# Mutating a minibinder against a YdeI/OmpD-associated domain protein

The target is a bacteriocin-protection, YdeI or OmpD-associated domain-containing protein.

Target sequence: MTFPDAPSFTTWLSLHGPSTPSGILLRIAKKSAPFPSITYASAVDAALCHGWIDGQRRAHDAHSFLQRFTPRRPRSLWSRRNVDRVAALVAEGRMQPAGQAEVDAARADGRWERAYAGPGAMETPRDFEDALRAHGRGEAWRAWESLGRSKRYPFLWRIETVKREETRRRKIEEYVQLLAEGKTLR

Starting binder: MKSLFFTFHETIDEEDREYLVLVIYDDDDIDEDELIIKVWDDDDLSEERMAPLSDKTLDKIIKEAKKRI

Predicted starting complex, target first:
């Protein structure tokens, strides 16, 4: 489906969203495209207001891609990005009853508090950075600085998902040593 | 519901591609049609920069995700 702007998608969500449980593939123009379309960011905002969520992104043609949008399932997870956007959307007066119902459900069952950080939002934790900088003559820190974010994320995710402090310390020590040796995670 | 991250590698027309993959799934009801799959092929990991994938590549990633779930 194609929409020229956010208001047209919002109108569609109001009229047809409740009767479209399988969702849609939304065609979005790339920045190089010779025509305007709804942006990904504005489509996500409209979806949030109506209790919908983005999914897979698919190739389409030279000027556009397809973005899946579906209604949220019961117990669907919330990203940190989407949690932060809701506060802004409420302040703008844009949140609709269906979207608010999904927010209320997530707050009631703890999903709101457990919102996950996407890979672009994850930062190097202080204890890992300190260990990287303290090791040797800076070999581990320099290796870390040279890694792109996509190569850093496997380390960060493994550190942040560890529950026990003892295990966290051992993983940090292991990863500092791997990085000092010029290695990455398998 | 849970989340899973992994890297995925493929070679197409002698060109190597590496993807960072995020999978979100319901561990009480595993259904491949209900998987949320987000993929990046560069260092800009914002959701605006998610890689658009061919159906063939996405199918391979879904198969790999199901092995890891």
């Amino acid at each position: 489906m194609t929409f020229p702007d956010a208001p047209s998608f919002t109108t569609w969500l109001s009229l047809h969203g409740p009767s479209t449980p399988s969702g849609i593939l939304l065609r979005i123009a790339k920045k190089s495209a010779p025509f305007p379309s709804i942006t990904y960011a504005s489509a996500v905002d409209a979806a949030l207001c109506h209790g919908w969520i983005d999914g897979q992104r698919r190739a389409h043609d030279a000027h556009s891609f397809l973005q899946r949008f579906t209604p949220r399932r019961p117990r669907s997870l919330w990203s940190r990005r989407n949690v932060d956007r809701v506060a802004a959307l409420v302040a703008e007066g844009r949140m609709q009853p269906a979207g608010q119902a999904e927010v209320d459900a997530a707050r009631a069952d703890g999903r709101w508090e457990r919102a996950y950080a996407g890979p672009g939002a994850m930062e190097t934790p202080r204890d890992f950075e300190d260990a990287l900088r303290a090791h040797g003559r800076g070999e581990a820190w320099r290796a870390w600085e040279s890694l792109g974010r996509s190569k850093r994320y496997p380390f960060l995710w493994r550190i942040e998902t560890v529950k026990r402090e003892e295990t966290r310390r051992r993983k940090i020590e292991e990863y500092v040593q791997l990085l000092a040796e010029g290695k990455t995670l398998r | 519901m849970k989340s899973l991250f992994f890297t995925f590698h493929e070679t197409i027309d002698e060109e190597d591609r590496e993807y960072l993959v995020l999978v979100i799934y319901d561990d009480d009801d595993i259904d491949e049609d209900e998987l949320i799959i987000k993929v990046w092929d560069d260092d800009d990991l914002s959701e605006e920069r998610m890689a658009p994938l061919s159906d063939k590549t996405l199918d391979k990633i879904i198969k790999e995700a199901k092995k890891r779930i």

All structures and outcomes here are computed predictions, not laboratory measurements.

## M50L

The binder's Met50 sits in a loop, where it rests against the target's Tyr40 and Arg57 and makes a backbone hydrogen bond to Arg57. Predicted binding after M50L is on par with that of the starting design, which remains the baseline.

Leucine gives up Tyr40 but keeps both interactions with Arg57. A similarly sized hydrophobic side chain seems to be enough here.

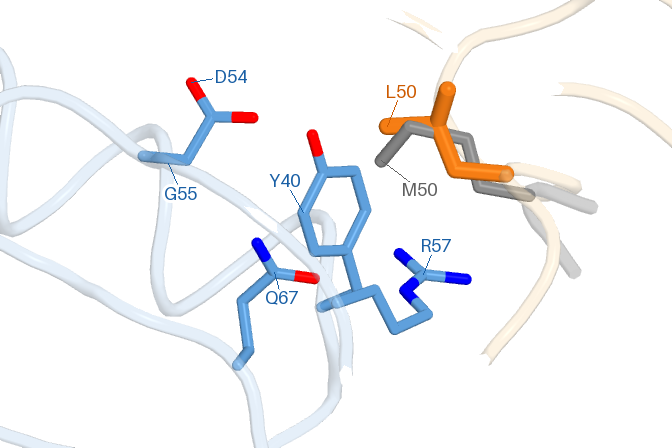
M50L beside the target's Tyr40 and Arg57, with the old side chain in gray, the new one in orange and target residues in blue. In every panel, a dashed line is a polar contact in that particular model; the discussion ignores those that don't recur across predictions.

## E47Y

In the same loop, Glu47 touches the target's Tyr40 and Arg81, hydrogen bonds to Tyr40 and makes a backbone hydrogen bond to Arg57. It also lies near the target's Asp54, another negative charge. The prediction for E47Y is unfavorable, and the baseline stands.

Tyrosine still contacts Tyr40 and Arg81, but both hydrogen bonds disappear, as does a salt bridge from the binder's Asp26 to the target's Arg75. These losses apparently outweigh any relief from charge repulsion.

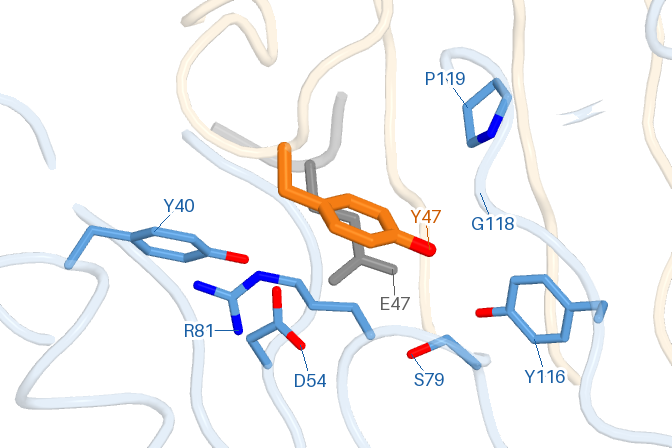
E47Y with the target's Tyr40, Asp54 and Arg81.

## E48S

Next door, Glu48 lies against the target's Tyr40, forms a salt bridge with Arg81 and hydrogen bonds through its backbone to Arg57. According to the structural model, E48S decreases binding, so it is dropped.

Only the backbone bond survives. Serine is short and neutral, which probably leaves it unable to cover the Tyr40 ring or pair with Arg81.

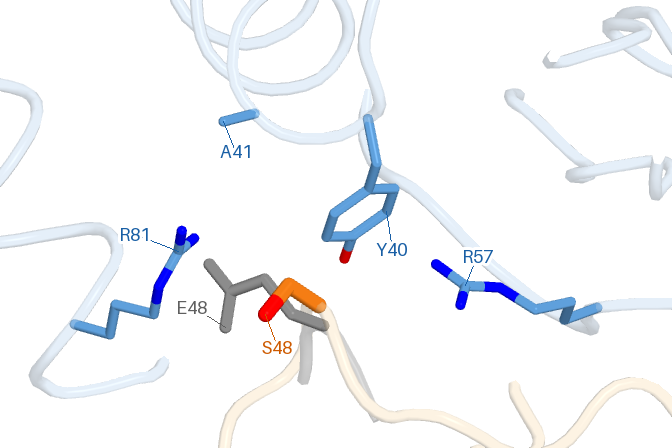
E48S with the target's Tyr40, Arg57 and Arg81.

## L53A

Leu53, in the loop leading to the binder's helix, forms backbone-to-backbone hydrogen bonds with the target's Arg57 and Ala59. Should the binder carry L53A, its affinity is expected to fall. The baseline is unchanged.

Ala53 has no stable contact with the target, and the binder shifts position. New interactions appear, including a salt bridge from its Asp33 to the target's Arg58, but its Met1, Asp26 and Glu34 lose contacts with the target's Leu77, Arg75 and Arg73, respectively. Alanine could make the same backbone bonds, so leucine's side chain may help hold the loop in place.

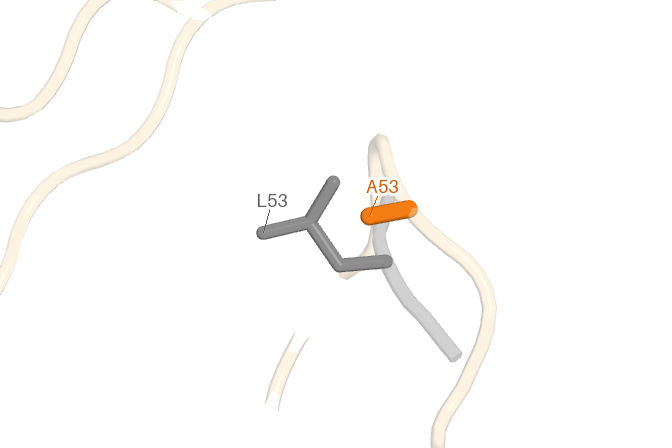
L53A, with the old binder superimposed on the new pose and no target residue near enough to draw.

## E18R

Glu18, on the binder's second strand, forms a salt bridge with the target's Lys151. The computed outcome for E18R, compared with the baseline, is a wash, and the mutation is not kept.

Arg18 finds no lasting partner. The binder moves, losing contacts with the target's Arg73, Arg75 and Leu77 while its Ser3 and Phe5 pick up the target's Arg158. Either the Lys151 bridge matters little or the new contacts make up for it.

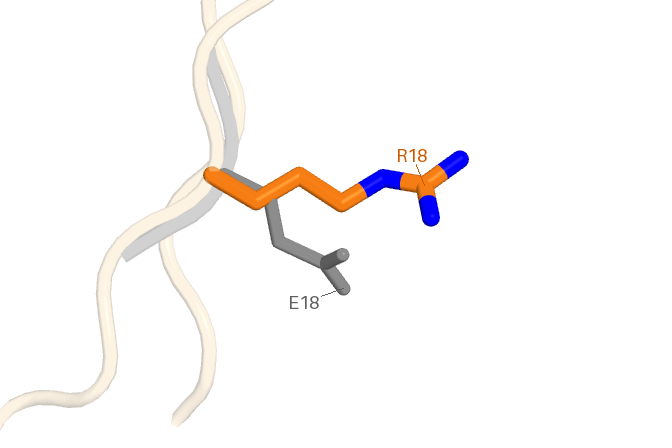
E18R, with the old binder superimposed on the new pose and no target residue within drawing range.

## E47R and E48R

This variant reverses the charge of both loop glutamates, which contact the target's Tyr40, Arg57 and Arg81. Predicted binding after E47R and E48R is far worse than that of the baseline, and neither is kept.

The model cannot place the binder with confidence, so there are no new contacts to trust. Repulsion from the target's Arg57 and Arg81 is a likely cause, though the share due to each mutation is unknown.

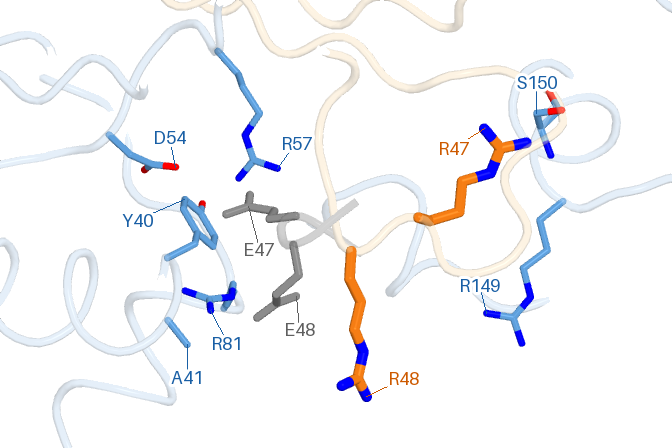
E47R and E48R laid onto the earlier design's pose, near the target's Tyr40, Arg57 and Arg81.

## I36R

Ile36, on the binder's third strand, only grazes the target's Ile53 and Asp54. The prediction for I36R is favorable, and this variant becomes the baseline.

Arg36 lies against Ile53 and hydrogen bonds to the backbone of the target's Leu77. Arginine probably suits this spot because its long stem can pack while its polar tip reaches a partner. Elsewhere, the binder's Ser3 and Lys38 gain hydrogen bonds to the target's Trp157 and Tyr116, respectively, and its Glu34 swaps a salt bridge with the target's Arg73 for one with Arg68.

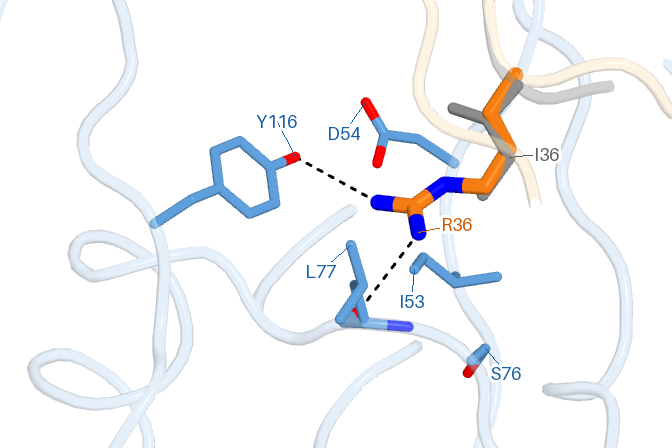
I36R with the target's Ile53, Asp54, Leu77 and Tyr116.

## F5M and D29P

Phe5, on the binder's first strand, contacts the target's Tyr153, Pro154 and Trp157, while Asp29, in a loop, forms a salt bridge with the target's Arg73. According to the structural model, F5M and D29P together increase binding. Both join I36R in the baseline.

Met5 touches the same residues as phenylalanine. Pro29 makes a backbone hydrogen bond to Arg73, and the binder's Glu34 returns from Arg68 to pair with Arg73. Flexible methionine may fit the aromatic surface well, and proline may stiffen its loop, but the gain cannot be assigned to either alone.

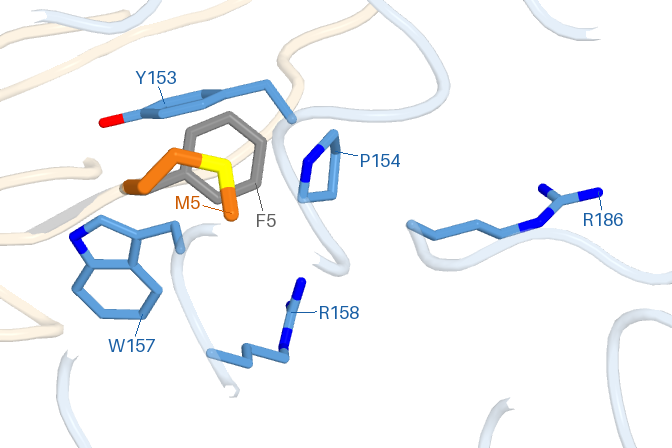
F5M with the target's Tyr153, Pro154 and Trp157.

## P29E

The next mutation puts an acid back in place of Pro29, whose backbone bonds to the target's Arg73. With P29E, the binder's affinity is expected to fall, so proline stays.

Glu29 both touches Arg73 and forms a salt bridge with it, while the binder's Asp43 loses its packing against the target's Arg149. An exposed salt bridge often contributes little, and proline's control of loop shape may be worth more here.

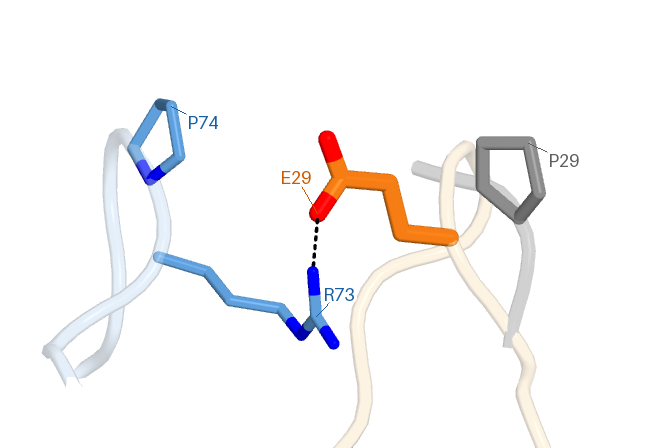
P29E with the target's Arg73 and Pro74.

## R36L and E48D

In the current baseline, Arg36 rests on the target's Ile53 and hydrogen bonds to Tyr116 and the Leu77 backbone. Glu48 contacts the target's Tyr40, Arg57 and Arg81. The computed outcome for R36L with E48D is a large loss, and both are discarded.

Leu36 hardly reaches the target and makes neither hydrogen bond. Asp48 keeps Tyr40 and Arg57 but loses the Arg81 salt bridge, presumably because it is shorter. The binder's Glu32 and Leu35 also lose backbone bonds to the target's Gln56. Either mutation could contribute, and both fit earlier signs that reach matters at these positions.

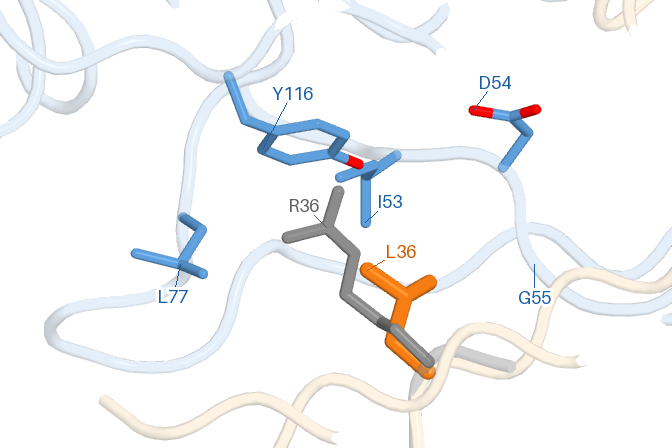
R36L with the target's Ile53, Asp54, Leu77 and Tyr116.

## L20Y and K66L

Leu20, on the binder's second strand, sits against the target's Tyr153, while Lys66, in the binder's helix, has no regular contact with the target. Predicted binding after L20Y and K66L is far worse than that of the baseline, which stays as it is.

Tyr20 contacts the target's Ser150 instead of Tyr153, and Leu66 remains off the interface. Among other rearrangements, the binder's Met1 loses the target's Tyr116, and its Arg36 switches from the target's Leu77 backbone to that of Asp54. Lost hydrophobic contact with Tyr153 is a plausible cause, though this variant cannot separate the mutations.

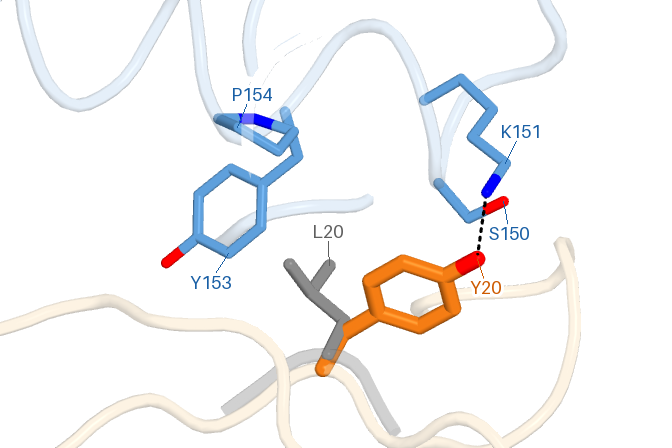
L20Y with the target's Ser150, Lys151, Tyr153 and Pro154.

## E34N

The binder's Glu34, in a loop, forms a salt bridge with the target's Arg73. For E34N the prediction is unfavorable, so glutamate stays.

Asn34 still touches Arg73 and hydrogen bonds to it, and the binder's Lys38 gains a salt bridge with the target's Asp54. Even so, a neutral amide seems a poorer partner for this arginine than a negative charge.

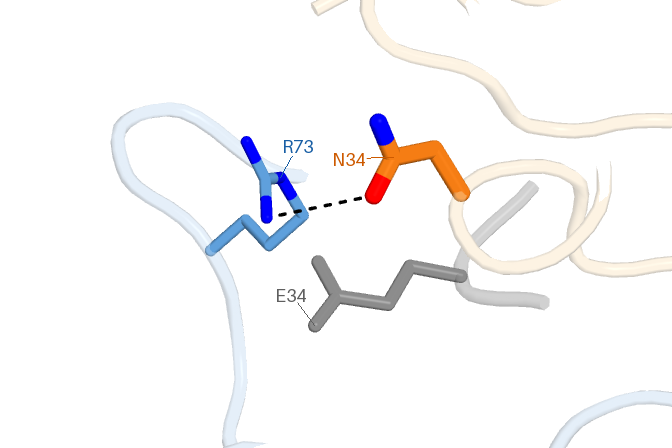
E34N with the target's Arg73.

## E10L

Glu10 lies on the binder's first strand and makes no consistent contact with the target. According to the structural model, E10L decreases binding, and it is set aside.

Leu10 has no steady partner either. The binder's Asp33 gains a backbone bond to the target's Arg68, and its Met1 loses the target's Tyr116, but the contacts offer no clear explanation.

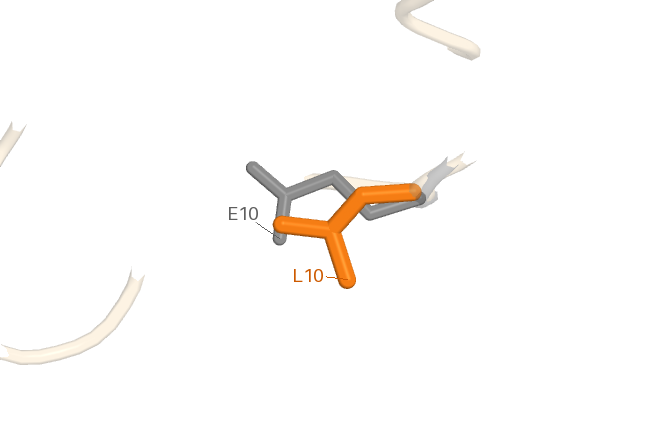
E10L, with no target residue close enough to draw.

## L20A and D43Q

The binder's Leu20 contacts the target's Tyr153. Its Asp43, in a loop, nestles against the target's Gly148 and Arg149, hydrogen bonding to the Arg149 and Ser150 backbones and the Ser150 side chain. Should the binder carry L20A and D43Q, its predicted affinity falls. The baseline holds.

Ala20 still touches Tyr153 and adds the target's Pro119, but Gln43 loses the whole network. Aspartate is well suited to capping the start of a helix, as it appears to do here, and longer, neutral glutamine is less so. That makes D43Q a suspect, although it is not tested alone.

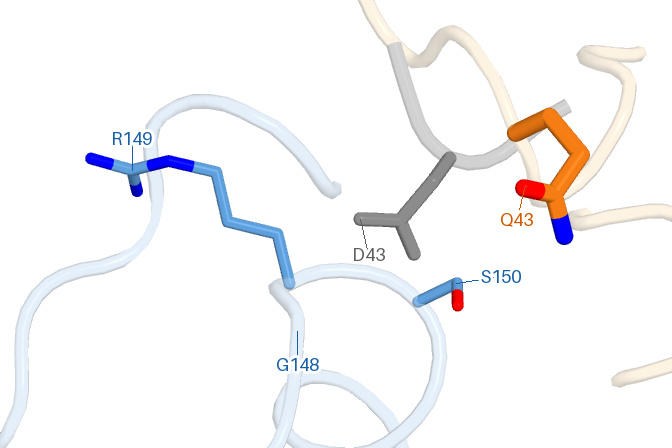
D43Q with the target's Gly148, Arg149 and Ser150.

## L20Y

This time the binder's Leu20, which touches the target's Tyr153, is the only residue mutated. Against the baseline, the computed outcome for L20Y is a large loss, and it is not adopted.

Tyr20 again contacts the target's Ser150 rather than Tyr153. So L20Y can produce a large drop without K66L, probably because in this setting it leaves Tyr153 less well covered.

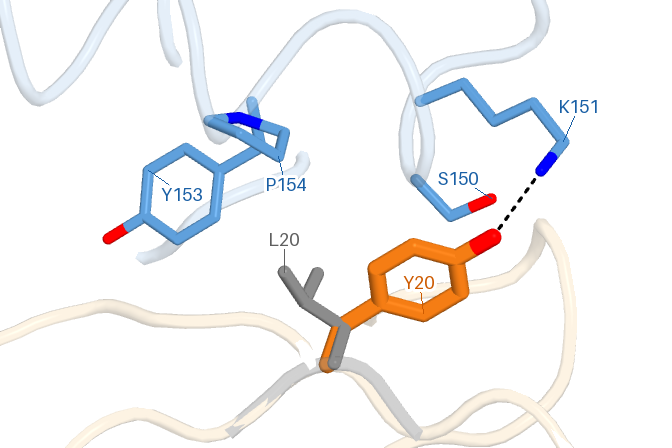
L20Y alone, with the target's Ser150, Tyr153 and Pro154.

## L20Y and L22F

Here the mutation of Leu20, beside the target's Tyr153, is paired with one at Leu22, which lies on the same face of the strand and only brushes the target's Pro119, Tyr153 and Trp157. Predicted binding after L20Y and L22F is better than that of the baseline, and both are kept.

Tyr20 again sits against Ser150, but Phe22 now packs against the target's Tyr116, Pro119 and Tyr153. The binder's Met1 and Ser3 gain packing with the target's Trp157, its Met5 trades Pro154 and Trp157 for Pro119, and its Glu18 loses the Lys151 bridge.

Adding L22F thus turns a large predicted loss into a gain, probably because its ring fills the aromatic patch and supplies the Tyr153 contact that position 20 gives up. Without a variant carrying only L22F, whether Tyr20 helps remains unknown.

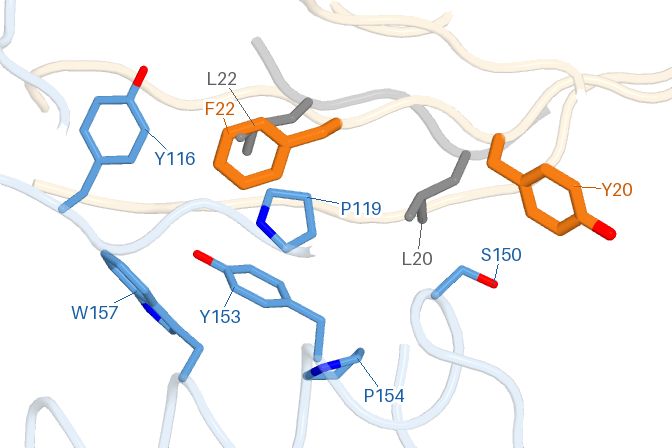
L22F and L20Y with the target's Tyr116, Pro119, Ser150 and Tyr153.

## The final design

The best design carries F5M, L20Y, L22F, D29P and I36R. It is predicted to bind far better than the starting binder, with a confidently modelled interface.

Final binder: MKSLMFTFHETIDEEDREYYVFVIYDDDPIDEDELRIKVWDDDDLSEERMAPLSDKTLDKIIKEAKKRI

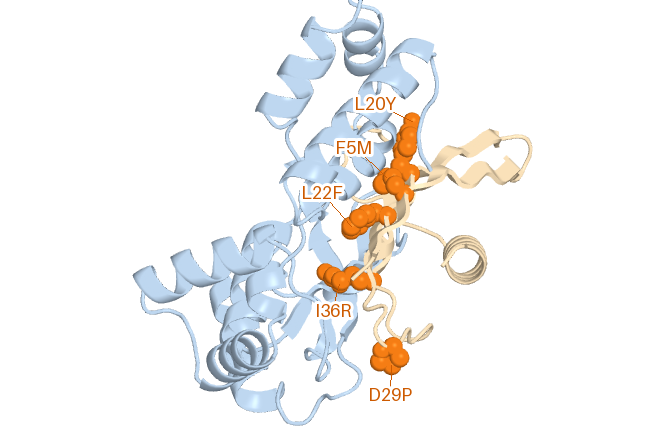
The final complex, with the target in pale blue, the binder in pale orange and side chains that differ from the start as orange spheres.

## What this target wants from a binder

The predictions favor hydrophobic cover for the target's Tyr116, Pro119, Tyr153 and Trp157. The binder's Phe22 is central, joined by Met1, Met5, Ile24, Trp40 and Leu45. At binder position 36, they favor a long, polar arginine, which in the final model touches the target's Ile53 and bonds to Asp54 and Tyr116.

They also favor acids in the binder's loops: Glu48 and Glu47 by the target's Arg81, Glu34 by Arg73, and probably Asp43 at Arg149 and Ser150. Loop shape appears to matter too, with proline preferred over glutamate at binder position 29 and leucine over alanine at 53, whose backbone pairs with the target's Arg57 and Ala59. Binder position 50 accepts methionine or leucine, and position 18 tolerates a charge reversal.

The predictions argue against a pair of positive charges at binder positions 47 and 48, shortening Glu48, neutralizing Glu34, and using Tyr20 without Phe22. They also caution against treating positions off the interface, such as the binder's Glu10, as free to change.